# Fitting a minibinder to a SUKH-4 family immunity protein

The surface this binder covers is a hydrophobic helical patch, bordered by loops and charged side chains, on a SUKH-4 family immunity protein from Streptomycetaceae.

Target sequence: MATHEELISLYSEDGVILLDEAASKARGLPDEEAAQLARTGLPTFVDVLFTLKVRGAPRVFSLLPVETGEETVAVFILGGPTDDAALRYFLDLRRGYVVLLAGGPEGSQAEIVNATLADFTEFLYRVSLHKQETAQVPVSVRSSRARELRTRLAARDPLAFAAPDSWWSMIMDALEGPRRPDAA

Starting binder, 64 residues: MKKAKYWKEIKEYFEKLAKEHGLSEDDAEEFLEEFKKFIEKSNQNPNKLYAFFLFLFSEFKRRR

Predicted starting complex, target first:
């Protein structure tokens, strides 16, 4: 799992936010998630994967009740893939899932992207590290290392890859690039 | 077909973006063929697809 030191090594101190653990618990975050945000933190910006700077509502770090018909479920807004008002990552405080919520003309759609906040943070870190470490290597090496990375991430959080068109499946497909056929 | 309608909207936007980044016509066609495969694989929310388009375009530029 990514540590606070690993995050600041990659993103710098200014690129990682820590939340106050006691304040988070007082607001209603469960112990595990409050500890994760206070001790490891969250990157503030990962190009085209995550940003805290989102437009519109709900705002980042808002805690919202969501009516499900039988009960009220609390969610905690983490950010979005871009600043787009229609997109939000949130933490499902009952089940612990990280969810991507997408608005649209046919209504909102929700997708579980990671089983835990720690896994979501690990995925952001490992993809960022891959892009940094492969910036100066040949494309074939980047593709090979991206395939190895997918294997490790899927072992860590198989839920993230449960469908071929899940968010992380599409991201890893893009990192791997088009598969070159043998003998043309 | 639904995916054909989304494809037209995305293609029009991408042609504008390609001009902004100075992509050759061959490179732009190559990128659009790659992105079309993702559209054909799934019935995705259009805002999610647009965010993915930005990520894919960023990766396409890194390969060039």

The binder's second and third helices lie against target W167, M170, I171, A174 and L175, with target E111, K131 and D173 around the rim. All structures and outcomes here are computed by prediction, not measured in an assay. Each variant is compared with its parent, the best design so far.

## F55R

Q: Is F55R predicted to be beneficial, detrimental or neutral?

A: Strongly detrimental. In the parent, F55 on helix 3 nestles among target V48, L49, I171, A174 and L175. With arginine, the binder cannot be placed reliably, probably because this greasy pocket offers nothing to offset a buried charge.

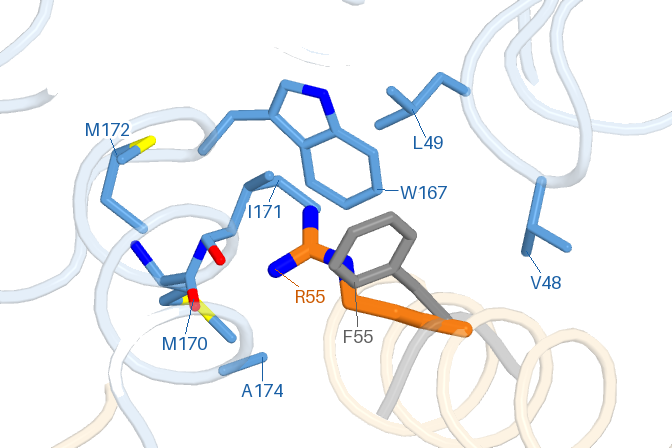
F55R laid onto the parent's pose near target V48, L49, I171 and A174, with the old side chain gray, the new one orange and target residues blue. Throughout, dashed lines are the polar contacts of just the one model drawn; a bond that most other predictions lack is treated as absent in the text.

## Y6H and N47T

Q: Do Y6H and N47T give the target a stronger predicted partner?

A: No, an equivalent one, so the parent stays. Position 6 on helix 1 has no lasting target contact with either residue. On helix 3, threonine does what N47 does, resting against target A86 and L87 and hydrogen bonding to the backbone of target G103.

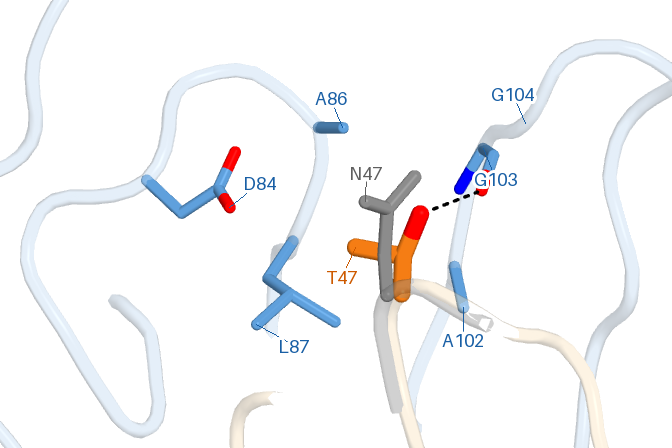
N47T beside target A86, L87 and G103.

## I10L and F52I

Q: With I10L and F52I, does the modelled binder hold on any differently?

A: Yes, it holds on better, and this variant becomes the parent. On helix 3, I52 keeps the phenylalanine's contacts with target M170 and I171 but trades target A174 for W167. Binder F38 now reaches that alanine. The smaller, branched side chain may let both helices settle more snugly, though I10L, away from the target on helix 1, could also contribute.

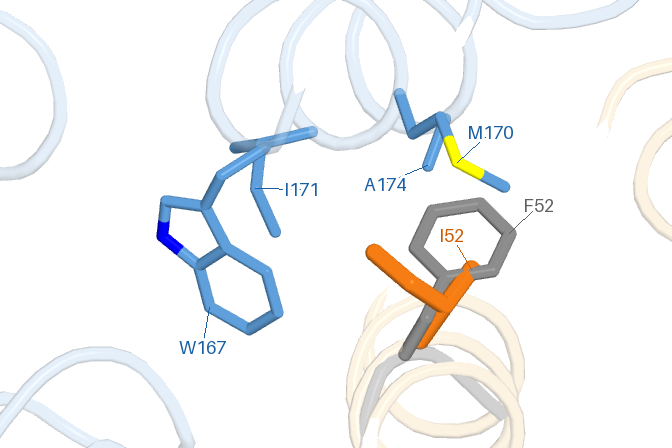
F52I with target W167, M170, I171 and A174.

## E59F

Q: Which direction does predicted binding move with E59F?

A: Sharply downward. E59 on helix 3 forms a salt bridge with target K131 and touches target L175. Phenylalanine keeps only the leucine contact, and binder R62 loses its packing against target K131 and its backbone hydrogen bond to target R142. Binder F55 picks up a contact with the lysine, apparently a poor substitute for the charge pair.

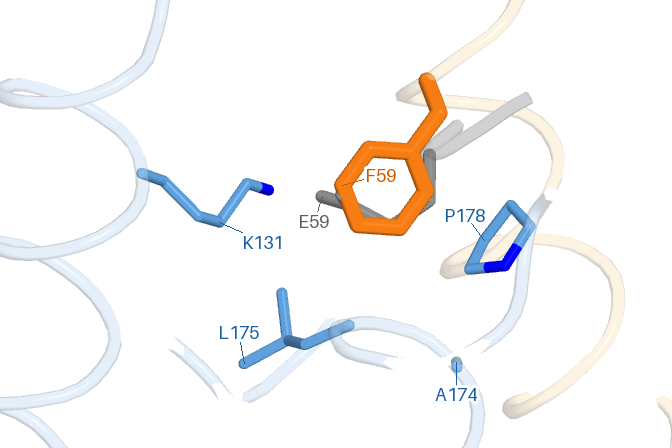
E59F near target K131 and L175.

## S58G

Q: Is predicted binding lost with S58G?

A: No, it is preserved, and the parent stays. S58 on helix 3 only grazes target D47 and K131, while glycine makes no consistent contact. The serine side chain seems to add little.

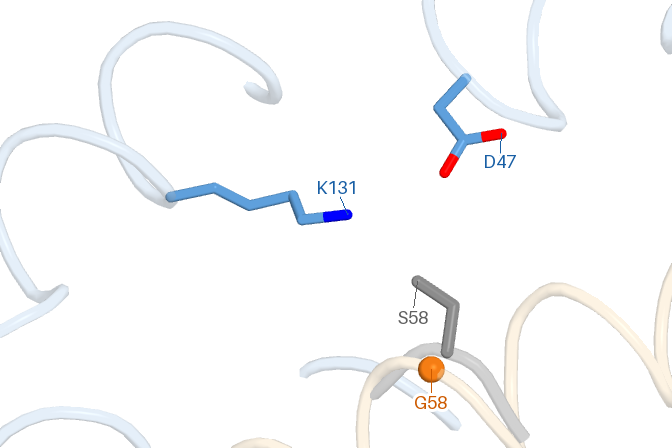
S58G near target D47 and K131.

## L56M

Q: Is the L56M variant predicted to bind worse than the parent?

A: Yes, it is worse. Both side chains reach from helix 3 to target A174, so the contacts do not explain the drop. Leucine's branched shape may fit better than flexible methionine.

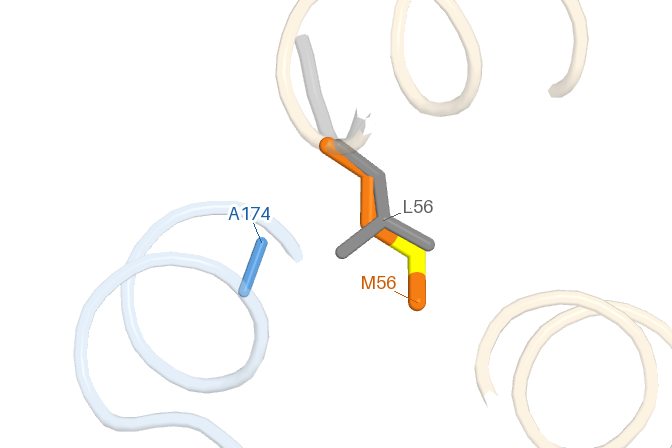
L56M beside target A174.

## K2S and F38N

Q: Is the predicted effect of K2S with F38N beneficial, detrimental or neutral?

A: Detrimental. F38 on helix 2 spans target M170, D173 and A174, whereas the small, polar asparagine reaches only the methionine. Binder N45 gains a backbone hydrogen bond to target Q109. Lost packing is the likely cause, although K2S, off the interface on helix 1, is not tested separately.

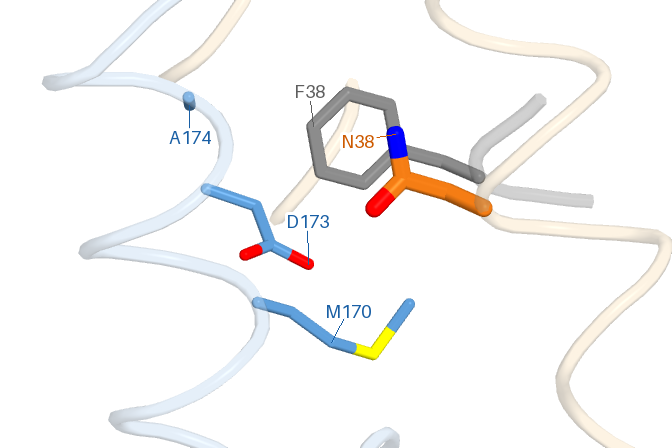
F38N with target M170, D173 and A174.

## K48M and E59P

Q: Could K48M and E59P give the target a stronger predicted partner?

A: No, a far weaker one, with no dependable modelled placement. In the parent, K48 pairs with target E111, hydrogen bonds to the backbone of target D165 and lies against target W167. Methionine cannot replace those polar bonds. Proline at 59 removes the charge facing target K131 and may distort helix 3, which carries both positions. Either mutation could be responsible.

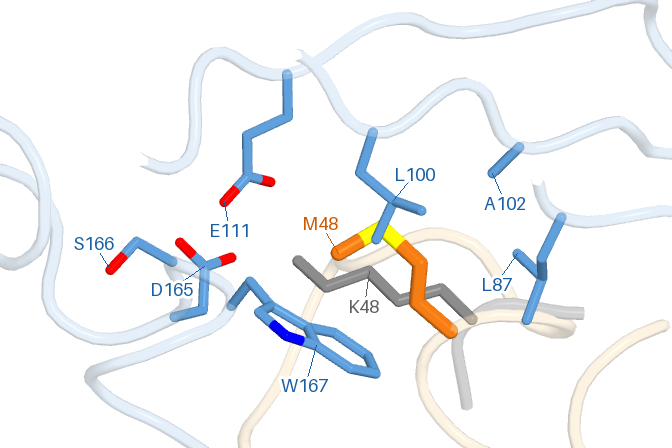
K48M with target E111, D165 and W167.

## E34N

Q: If we swap in E34N, does the binder's predicted hold change?

A: Yes, it loosens. E34 on helix 2 leans against target P178, which the shorter asparagine only brushes. Reach may matter here, since the glutamate makes no salt bridge to the target. A new hydrogen bond from binder R63 to the backbone of target L175 does not make up the difference.

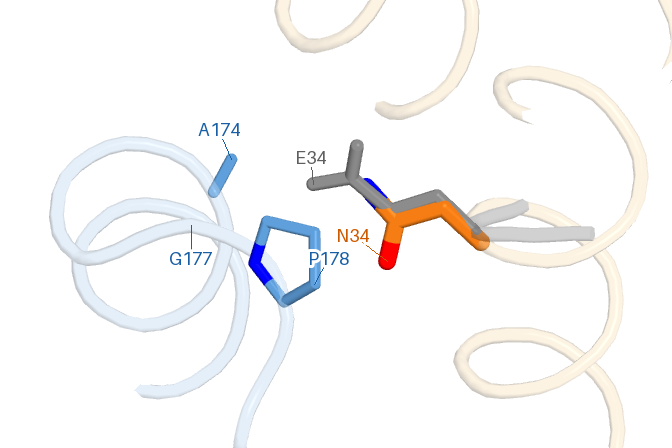
E34N near target G177 and P178.

## L56F and R63W

Q: Which way does computed binding move with L56F and R63W?

A: Downward. F56 still meets target A174. At the end of helix 3, tryptophan keeps R63's contact with target V139 and spreads over target S143, E176, G177 and P178, but gives up the hydrogen bond to the backbone of target A174. Binder K48, E59 and R62 gain contacts, while binder K41 loses its salt bridge to target D173. The lost polar bonds may outweigh the added packing, though neither mutation is isolated.

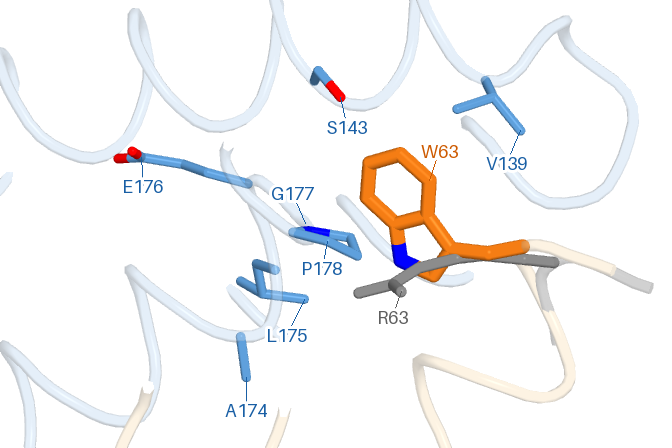
R63W among target V139, S143, E176, G177 and P178.

## F38L

Q: Does F38L cost the binder any predicted binding?

A: Yes, binding declines. Leucine still touches target M170 and D173 but misses target A174. Hydrophobic character alone seems insufficient without the ring's breadth.

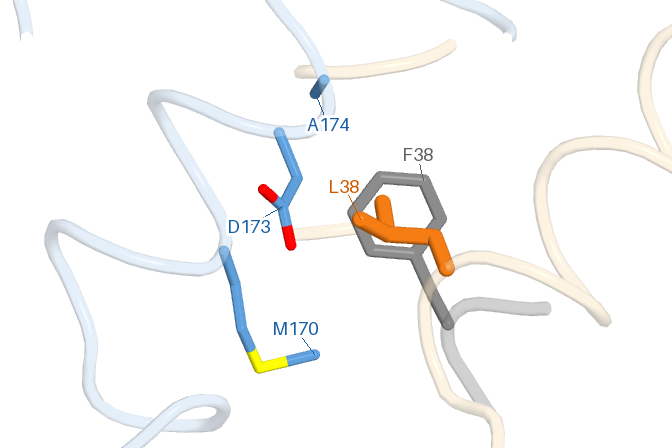
F38L with target M170, D173 and A174.

## L56K

Q: Is the L56K variant expected to bind worse than the parent?

A: Yes, it is worse. Lysine only skims target A174, where leucine sits firmly. Binder E34 also leaves target P178, and binder F38 leaves target D173 and A174, suggesting that a charge here unsettles the neighbouring helix.

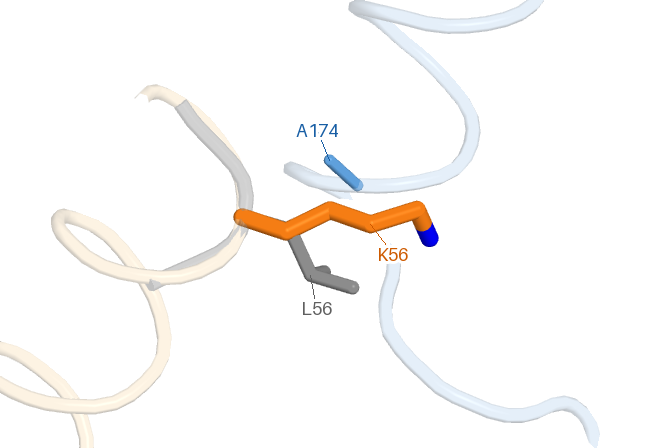
L56K beside target A174.

## F38W and L56F

Q: Which label fits the prediction for F38W with L56F: beneficial, detrimental or neutral?

A: Detrimental. W38 keeps target M170 but loses target D173 and A174. Binder F56 stays against that alanine, and binder R62 gains a hydrogen bond to target T134. The larger side chains may crowd the site, but their effects cannot be separated.

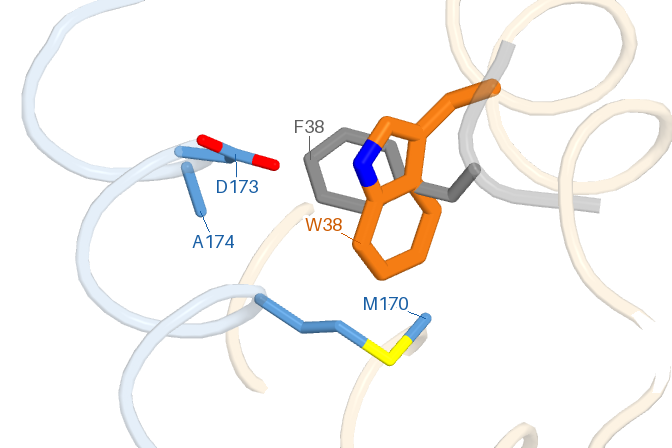
F38W with target M170, D173 and A174.

## A28Q

Q: Does A28Q make the binder a stronger predicted partner?

A: Yes, a stronger one, and it becomes the parent. Position 28 on helix 2 has no persistent target contact before or after, so the contacts leave the gain unexplained. An effect on the binder's own fold is possible.

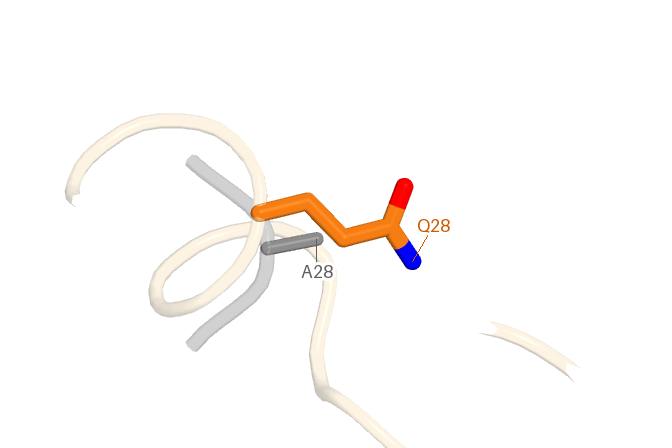
A28Q, with no target residue near enough to draw.

## L56R

Q: With L56R, does the modelled binder hold the target any differently?

A: Yes, it holds far less well. Arginine still touches target A174, but binder F38 loses target D173 and A174, and binder K41 loses its salt bridge. New contacts, a salt bridge from binder K2 to target E106 and packing of binder Q44 against target M170, do not compensate. As with lysine, a long, charged side chain appears to disturb helix 2.

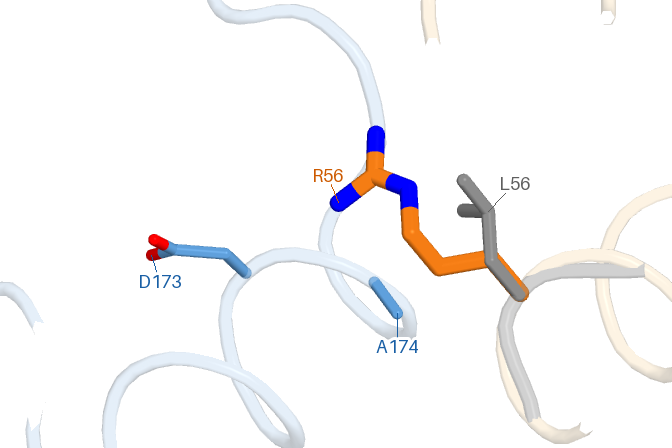
L56R near target D173 and A174.

## E33R and N47E

Q: Where does predicted binding go with E33R and N47E?

A: Nowhere; it stays about flat, and the parent is kept. Position 33 on helix 2 remains off the interface. E47 still rests against target A86 and L87, but loses the hydrogen bond to target G103 and brings a like charge near target D84. This edge seems tolerant, unless E33R offsets a cost.

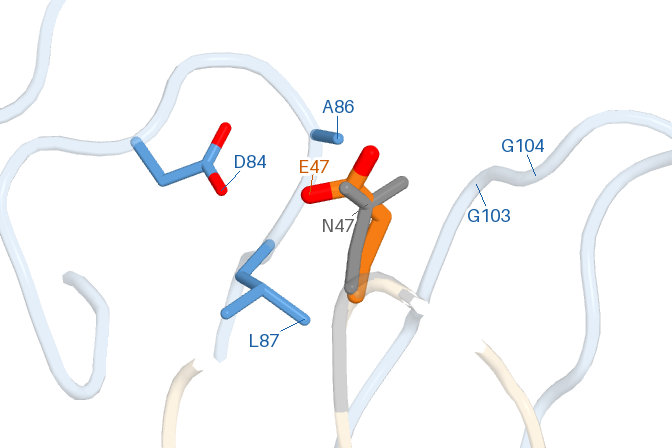
N47E near target D84, A86, L87 and G103.

## F38K

Q: Is binding lost in the prediction for F38K?

A: Yes, it declines steeply. Lysine makes only glancing contact with target M170, D173 and A174, which the ring covers. Binder K41 loses its salt bridge to target D173, and binder P46 leaves target P105. Despite the nearby acid, this spot appears to need packing more than another positive charge.

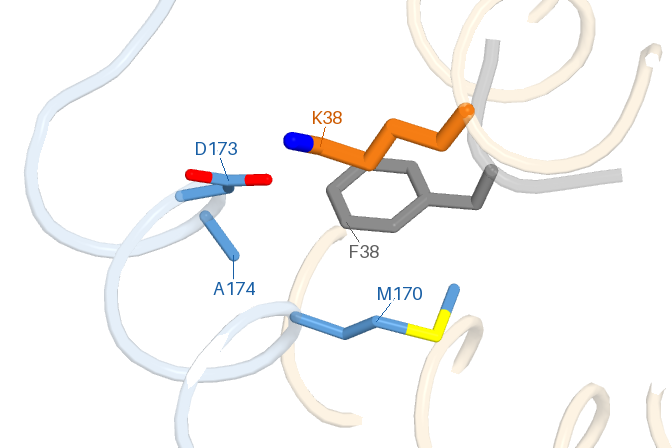
F38K with target M170, D173 and A174.

## R63Y

Q: Is the R63Y variant a worse predicted binder than the parent?

A: Yes, it is worse. Tyrosine keeps the contact with target V139 and adds target R142, while the hydrogen bond shifts from the backbone of target A174 to that of L175. Arginine may better suit the exposed carbonyls where this target helix ends.

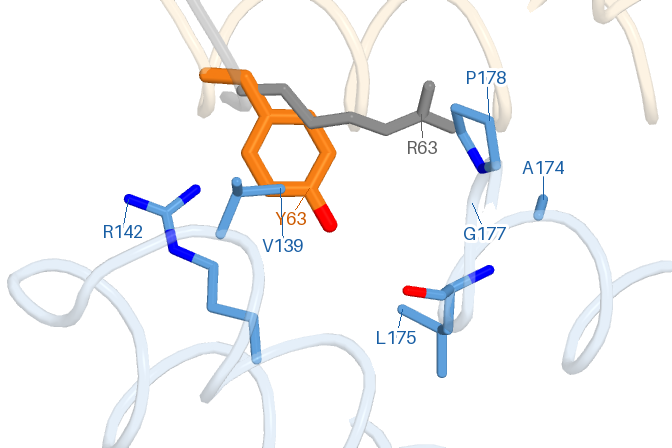
R63Y with target V139, R142, A174 and L175.

## What the target wants from a binder

The best design carries I10L, A28Q and F52I, and is predicted to bind far better than the start.

Final sequence: MKKAKYWKELKEYFEKLAKEHGLSEDDQEEFLEEFKKFIEKSNQNPNKLYAIFLFLFSEFKRRR

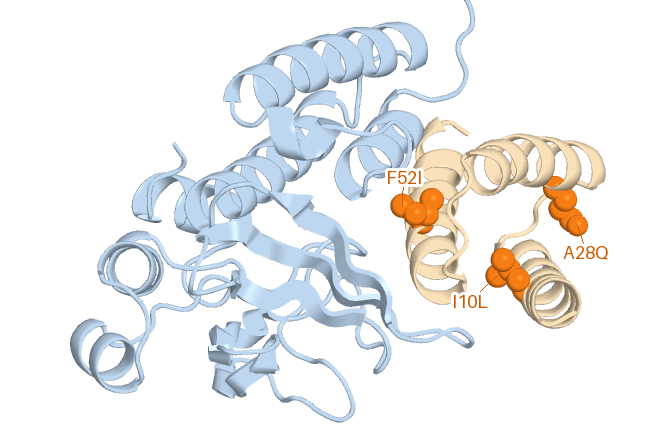
The final complex, with the target pale blue, the binder pale orange and the I10L, A28Q and F52I side chains as orange spheres.

The predictions favor a closely fitted hydrophobic centre: binder F55 in the pocket by target V48, L49 and I171, binder F38 across target M170, D173 and A174, and binder L56 against target A174. Isoleucine at 52 is favored together with leucine at 10, and glutamine at 28 helps without touching the target.

At the rim, they favor keeping binder E59 paired with target K131, binder R63 bonded to the target backbone, and binder E34 within reach of target P178. The salt bridges from binder K41 and K48 to target D173 and E111 also look worth preserving, though neither is tested alone. Binder positions 47 and 58 appear more forgiving.

The clearest things to avoid in these predictions are positive charge at binder positions 38, 55 and 56, and loss of the acid at 59. Even hydrophobic replacements at 38 and 56 fare worse, so shape seems to matter alongside chemistry.